# Minibinder substitutions against a probable molybdenum cofactor guanylyltransferase

The target is a probable molybdenum cofactor guanylyltransferase from Deinococci.

Target sequence: MGYSGAVLAGGASKRFGEDKALFPYRGKPLLQWVLESLQGAEERFVVANRPYEGFGVPVYPDLLPGADSLSGLHSALSHARHPWVAVAACDLPFLSRDYWDFLYEKALASPYPVVVAYSGEGHLEPLAALYHKNCLPQVEGQIRAGDFLLRRIPETLGATYVPFAEVSARFGERVFLNANRKEELP

Starting binder: MSKREALMKLDFMGEREDLMTPAEQAEHQRLTDLHFAGKMTKQDEKALAKLSKKIERLKAEKDAQ

In silico complex, binder last:
């Protein structure tokens, strides 16, 4: 497989008084589950403004801080060794290697620098998506202009949009379920 | 050359920057930008094929030692 895998973690969890990446689900931190989904990547790392020791991957801070998840995406694209970068939020424990490989196959067939799925009607999953490093100028421009909308990236540059029906048929309806809602967990 | 074939060549080279001179890295970036803009001409495709073939050869030589 010819993509880098990045998990965005840290900083923002201070709003909730806990580090979401370390929240246990079935005996493992959420970060561990998401990193395991990326085991098919040629490299894996975490983007965060704090350390995450014991996960066996490097941790890189934001290079252009202050733009929330967009800063994390920027850092992921900047540090990645491979042109295609799988970018995952740390709270998506139901992602799988097959999910990322599926998106990568679509990236190779696409003229667009983004592959992004819908989680449901009208909602994109921009932090369970593939980005080509050629997105970097758009991301940098947005940060400097104070435009932190992640959906602006596919809207401006074009994307392969994967309908939720296609995703759910292959990976289940819970693929994008975050573990904060226990009543929705298996 | 199909868009998929062009992208695969561009990404193959992008993973191997160490095999390109600075001028070739700049050409690679120019061709990548044109690819995603949908503005590759036939002359650009010929330039891509030529550069890609050189990098493929250099990779094969490096692997053979």
């Amino acid at each position: 497989m010819g993509y880098s895998g990045a998990v965005l973690a840290g900083g923002a969890s201070k709003r909730f008084g806990e580090d979401k990446a370390l929240f246990p689900y079935r005996g493992k931190p959420l970060l561990q589950w998401v990193l395991e989904s990326l085991q098919g990547a040629e490299e894996r790392f975490v983007v965060a403004n704090r350390p995450y020791e014991g996960f066996g991957v490097p941790v890189y801070p934001d290079l252009l801080p202050g733009a929330d998840s967009l800063s994390g995406l920027h850092s992921a694209l900047s540090h990645a060794r491979h042109p295609w970068v799988a970018v995952a939020a740390c709270d998506l424990p139901f992602l799988s290697r097959d999910y990322w490989d599926f998106l990568y196959e679509k990236a190779l067939a696409s003229p667009y620098p983004v592959v992004v799925a819908y989680s449901g009607e009208g909602h994109l999953e921009p932090l369970a998506a593939l980005y080509h490093k050629n997105c970097l100028p758009q991301v940098e421009g947005q940060i400097r202009a104070g435009d932190f909308l992640l959906r602006r990236i596919p809207e401006t540059l074009g994307a392969t949009y994967v309908p939720f029906a296609e995703v759910s048929a292959r990976f289940g309806e819970r693929v994008f379920l975050n573990a904060n809602r226990k009543e929705e967990l298996p | 050359m199909s868009k998929r074939e062009a992208l695969m060549k561009l990404d193959f080279m992008g993973e191997r920057e160490d095999l390109m001179t600075p001028a070739e890295q700049a050409e690679h970036q120019r061709l990548t930008d044109l690819h995603f803009a949908g503005k590759m001409t036939k002359q650009d495709e010929k330039a891509l094929a030529k550069l890609s073939k050189k990098i493929e050869r250099l990779k094969a030589e490096k692997d053979a030692q």

However plausible they seem, all structures and binding outcomes described here are computed predictions, not measurements.

## The first two binder helices

The first candidate, p.Arg4Tyr + p.Leu7Ser, is a poorer predicted binder than the starting design. In the binder's first helix, Arg4 originally rests against target Leu108 and Leu7 against target Trp84, but the variant cannot be placed reliably. Small, polar serine may leave a hydrophobic surface uncovered, although either substitution could be responsible.

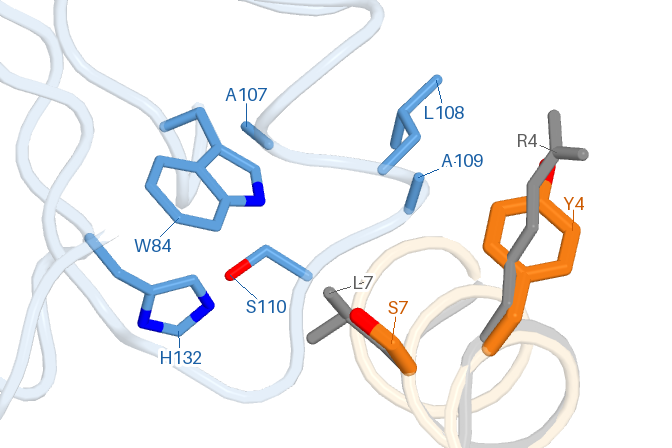
p.Arg4Tyr + p.Leu7Ser overlaid on the earlier pose near target Trp84 and Leu108, with old side chains gray, new ones orange and target residues blue. Throughout, dashed lines are the polar contacts of just the one model drawn; a bond that most other predictions lack is treated as absent in the text.

The pair p.Lys3Arg + p.His35Tyr comes out ahead in the prediction and becomes the running best. Where binder Lys3 only grazes target Pro111, arginine lies against it. In the second helix, His35 has no stable contact, whereas tyrosine meets the same proline and hydrogen-bonds to the backbone of target Ser110. Both larger side chains plausibly cover this loop better, and their contributions cannot be separated.

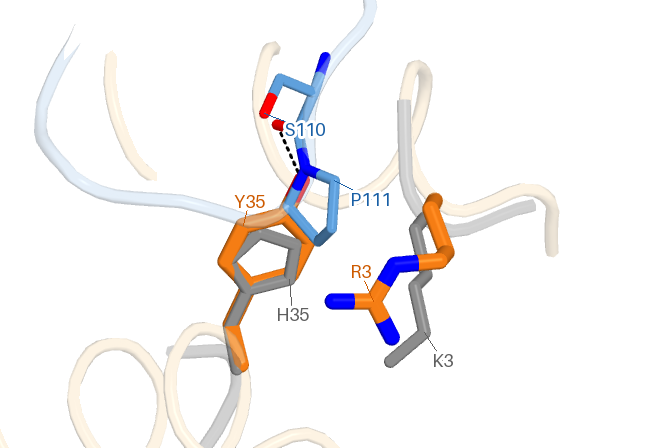
p.Lys3Arg + p.His35Tyr beside target Ser110 and Pro111.

With p.Phe36Met, the design scores far below the running best. Binder Phe36, in the second helix, nestles among target Pro111, Tyr112, Pro113, His132 and Asn134, and methionine yields no dependable pose. Hydrophobicity alone seems insufficient: these proline and aromatic rings probably suit a flat, rigid partner better than a flexible chain.

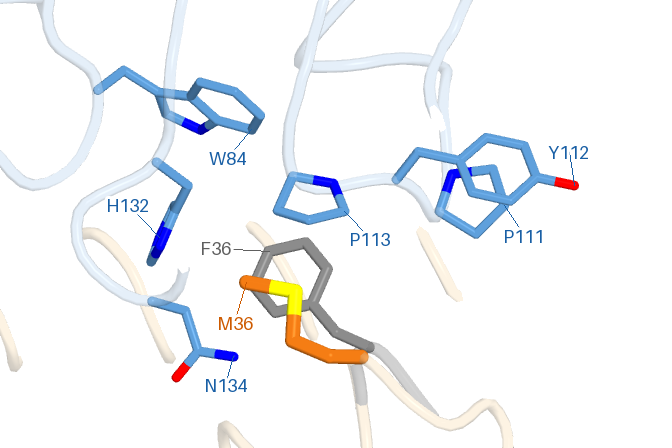
p.Phe36Met overlaid on the earlier pose among target Pro111, Tyr112, Pro113 and His132.

The candidate p.Glu15Arg + p.Phe36Ser is a much poorer predicted binder. Its position on the target is unresolved. Binder Glu15 ordinarily hydrogen-bonds to target His82 and touches Pro83, and arginine reverses its charge. Serine, meanwhile, strips away the Phe36 ring, which could explain the result by itself.

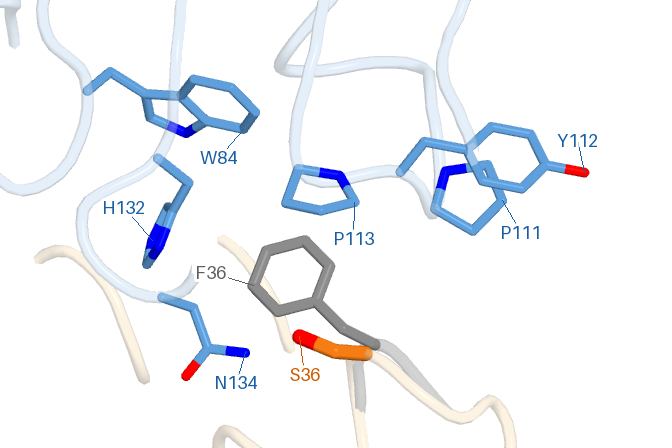
p.Phe36Ser overlaid on the earlier pose near target Pro111, Pro113 and His132.

On its own, p.Leu7His falls far behind in the prediction. In the running best, binder Leu7 leans on target Leu108, while histidine leaves no trustworthy arrangement of the two proteins. A polar ring appears to be a poor match for this aliphatic contact.

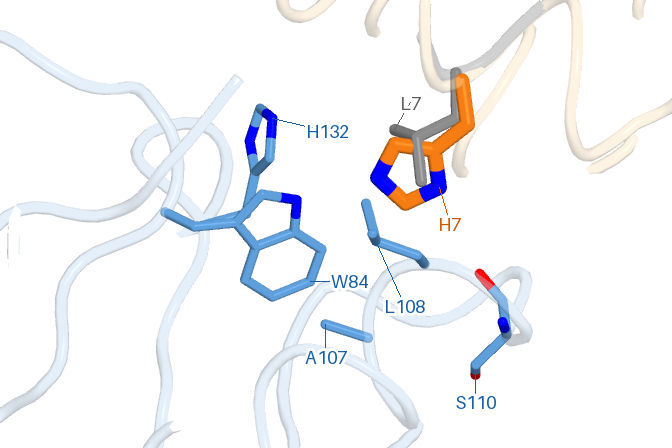
p.Leu7His overlaid on the earlier pose near target Trp84 and Leu108.

## The margins and center of the interface

The combination p.Leu34Ala + p.Met40Leu scores above the running best and replaces it. Neither binder position, 34 in the second helix or 40 in the following loop, has a persistent target contact before or after. The contacts at these positions do not explain the gain, which may arise within the binder's own fold.

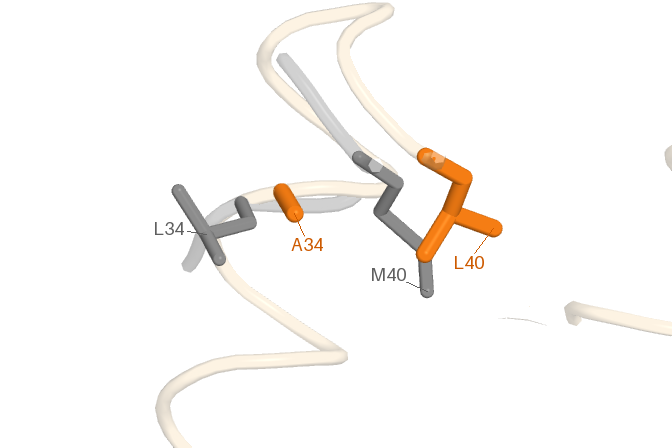
p.Leu34Ala + p.Met40Leu, with no target residue near enough to be drawn.

Next, p.Gly14Asp gives a far poorer predicted binder. Binder Gly14, in the first helix, makes no steady contact, yet aspartate here leaves the complex without a convincing pose. The position lies near target His82 and Pro83, where there may be too little space or water for a charged side chain.

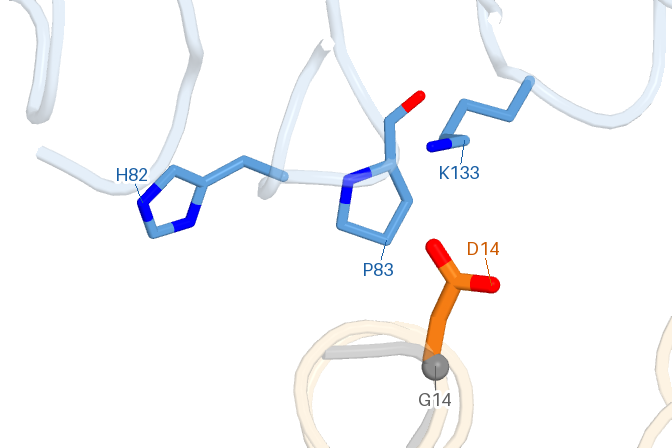
p.Gly14Asp overlaid on the earlier pose near target His82, Pro83 and Lys133.

The prediction puts p.Leu7Phe + p.Phe36Leu far behind. In the running best, binder Leu7 touches target Trp84 and Leu108, and binder Phe36 reaches Trp84 as well as its earlier partners. Exchanging the two side chains preserves composition but gives no reliable pose, suggesting that shape matters at one or both sites.

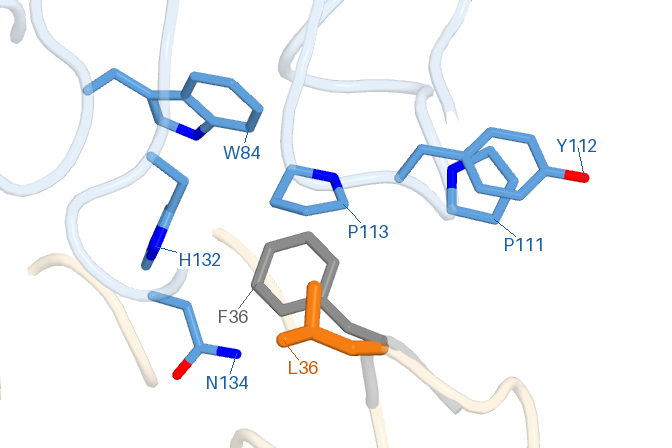
p.Phe36Leu overlaid on the earlier pose near target Trp84, Pro111 and Pro113.

Combining p.Arg3Lys + p.Phe36Met scores far below the running best. The binder gives up the arginine against target Pro111 along with the phenylalanine ring, and its placement becomes uncertain. Since methionine at 36 has already caused a large predicted loss alone, little is learned about Arg3.

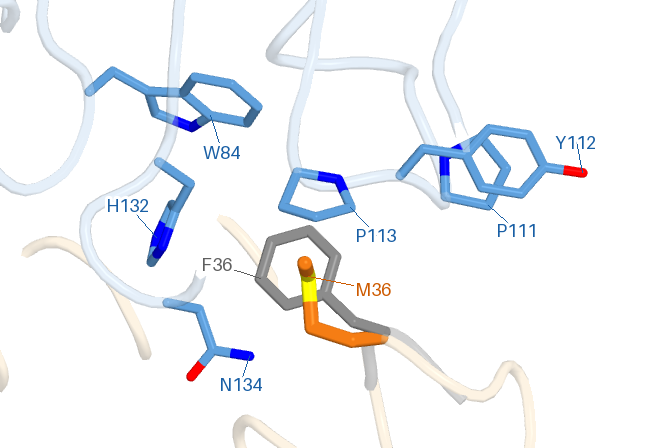
p.Phe36Met overlaid on the earlier pose near target Trp84, Pro111 and His132.

## The target surface from Leu108 to Pro111, and Asn134

The candidate p.Leu7Ala + p.Tyr35Phe comes out well behind in the prediction. Alanine removes most of the binder side chain that meets target Trp84 and Leu108, and phenylalanine lacks the hydroxyl available to bond with the target Ser110 backbone. No secure pose emerges, and the loss cannot be assigned to either substitution.

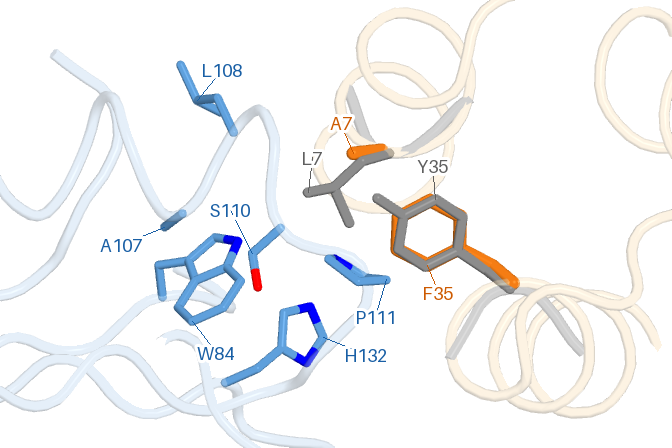
p.Leu7Ala + p.Tyr35Phe overlaid on the earlier pose near target Trp84, Leu108 and Ser110.

A poorer predicted binder results from p.Tyr35His + p.Arg57Lys. Binder Tyr35 hydrogen-bonds to the target Ser110 backbone, whereas the shorter histidine merely brushes that residue. Position 57, in the third helix, has no lasting target contact with either side chain. Reduced reach at 35 is therefore the likelier cause, though it is not isolated.

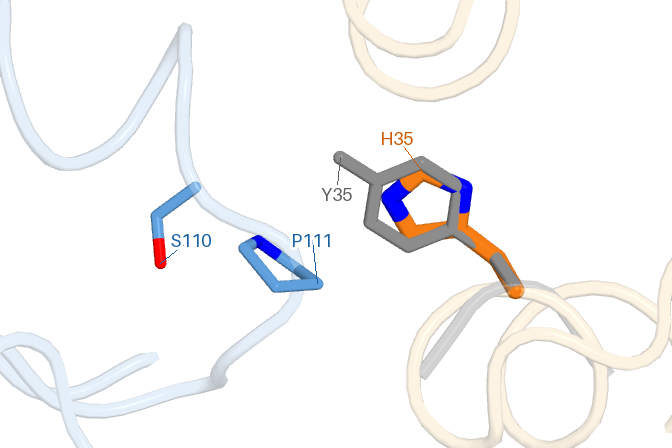
p.Tyr35His beside target Ser110 and Pro111.

The single substitution p.Gln29Asp scores far below the running best. Binder Gln29, in the second helix, hydrogen-bonds to target Asn134, and the aspartate variant has no well-defined pose. Aspartate is shorter, charged and unable to donate a side-chain hydrogen bond, any of which might upset this pairing of amides.

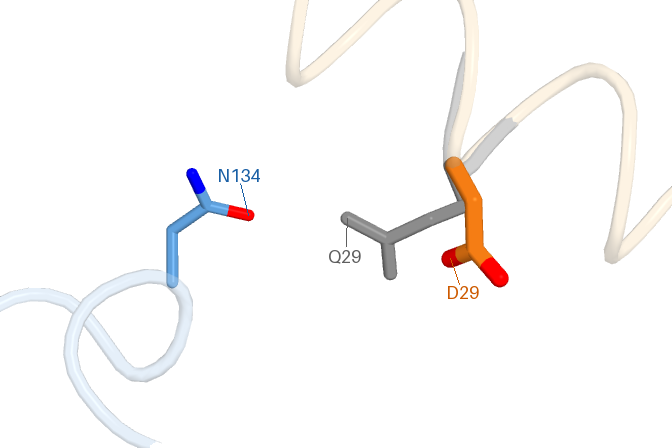
p.Gln29Asp overlaid on the earlier pose near target Asn134.

With p.Leu7Ile, the design is a better predicted binder and becomes the running best. Binder Leu7 touches target Trp84 and Leu108, while isoleucine retains only Leu108. Elsewhere, binder Asp33 gains a hydrogen bond to target Asn134, and binder Tyr35 loses its bond to Ser110. Branching closer to the backbone may let the helices settle slightly differently against the target.

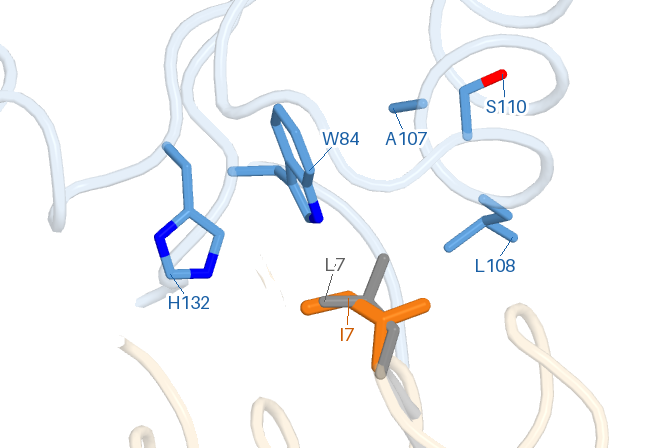
p.Leu7Ile near target Trp84, Leu108 and His132.

## Along the first binder helix

The candidate p.Met8Gln is about level in the prediction, and the running best is retained. At binder position 8, methionine and glutamine both just skim target Met1 and Leu108. So marginal a contact apparently tolerates greater polarity.

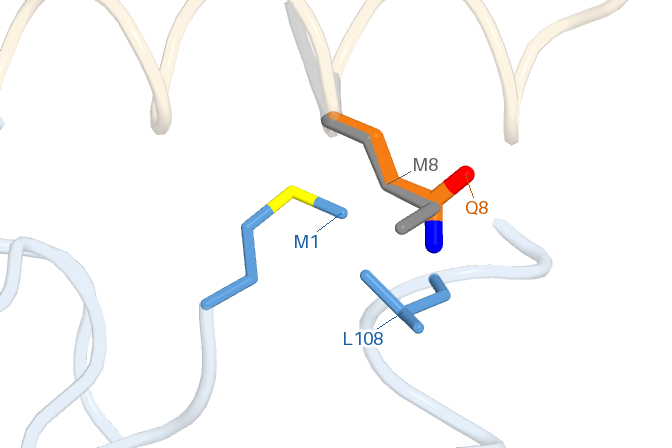
p.Met8Gln beside target Met1 and Leu108.

The pair p.Ile7Leu + p.Gly14Ala comes out behind in the prediction. Binder Leu7 recovers target Trp84 alongside Leu108, and the new alanine methyl meets target Pro83, where glycine has no contact. However, binder Asp33 loses its bond to target Asn134, and binder Phe36 parts from Trp84. Local gains may thus come at the expense of the second helix's fit.

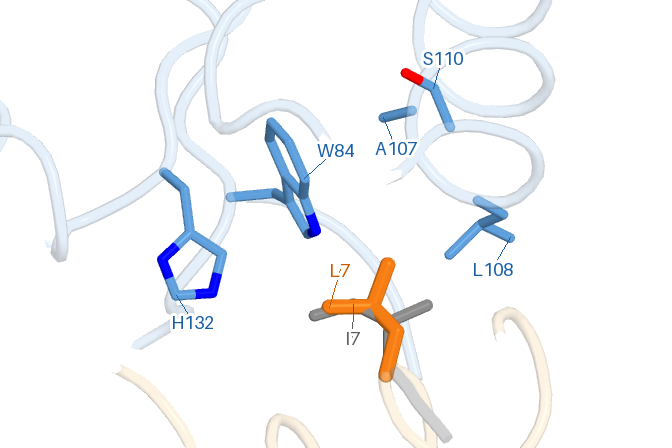
p.Ile7Leu near target Trp84, Leu108 and Ser110.

The candidate p.Ile7Leu + p.Pro22Glu scores below the running best. Binder Leu7 again adds target Trp84 to its Leu108 contact, and binder Tyr35 regains its bond to the target Ser110 backbone. Position 22, in the second helix, has no steady contact as proline or glutamate. The restored contacts do not explain the decline, but it agrees with a preference for isoleucine at 7.

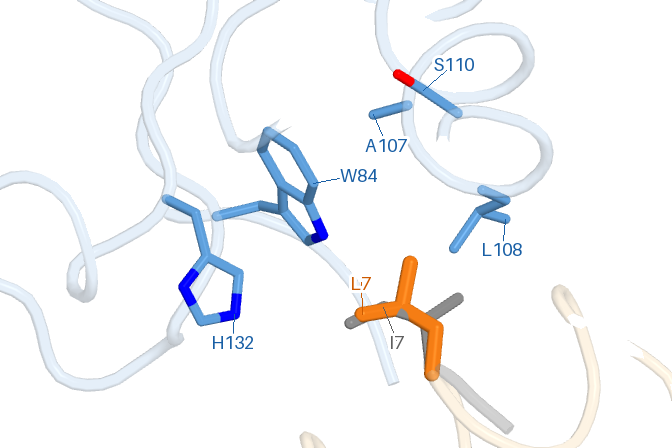
p.Ile7Leu beside target Trp84, Leu108 and His132.

## What the target asks of a binder

The best design overall carries p.Lys3Arg + p.Leu7Ile + p.Leu34Ala + p.His35Tyr + p.Met40Leu. It is a far better predicted binder than the starting design, with a confidently modelled interface.

Final binder: MSRREAIMKLDFMGEREDLMTPAEQAEHQRLTDAYFAGKLTKQDEKALAKLSKKIERLKAEKDAQ

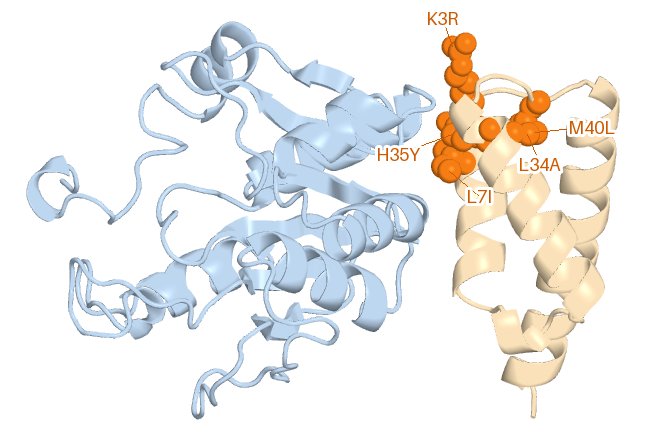
The final complex, with the target pale blue, the binder pale orange and side chains that differ from the start as orange spheres.

The predictions favor phenylalanine at binder position 36, set among target Trp84, Pro111, Tyr112, Pro113, His132 and Asn134. They also favor a branched aliphatic residue at 7, preferably isoleucine, against target Leu108. Binder Arg3 and Tyr35 are favored as a pair covering target Pro111, although the tyrosine's bond to Ser110 appears dispensable. Ala34 and Leu40 help jointly without steady target contact.

Polar contacts surround this core. Target Asn134 hydrogen-bonds to binder Gln29 and Asp33 and touches binder Thr32. Binder Asp11 bonds to target Trp84 and His132, binder Glu15 bonds to target His82, and binder Arg4 forms a salt bridge with target Glu105. Of these binder residues, only Gln29 is tested alone.

The predictions argue against methionine at 36, histidine at 7, and aspartate at 14 or 29. Less directly, since they appear only in pairs, they disfavor leucine or serine at 36 and serine, alanine or phenylalanine at 7. Throughout, they appear to reward side chains of the appropriate shape more than added contacts.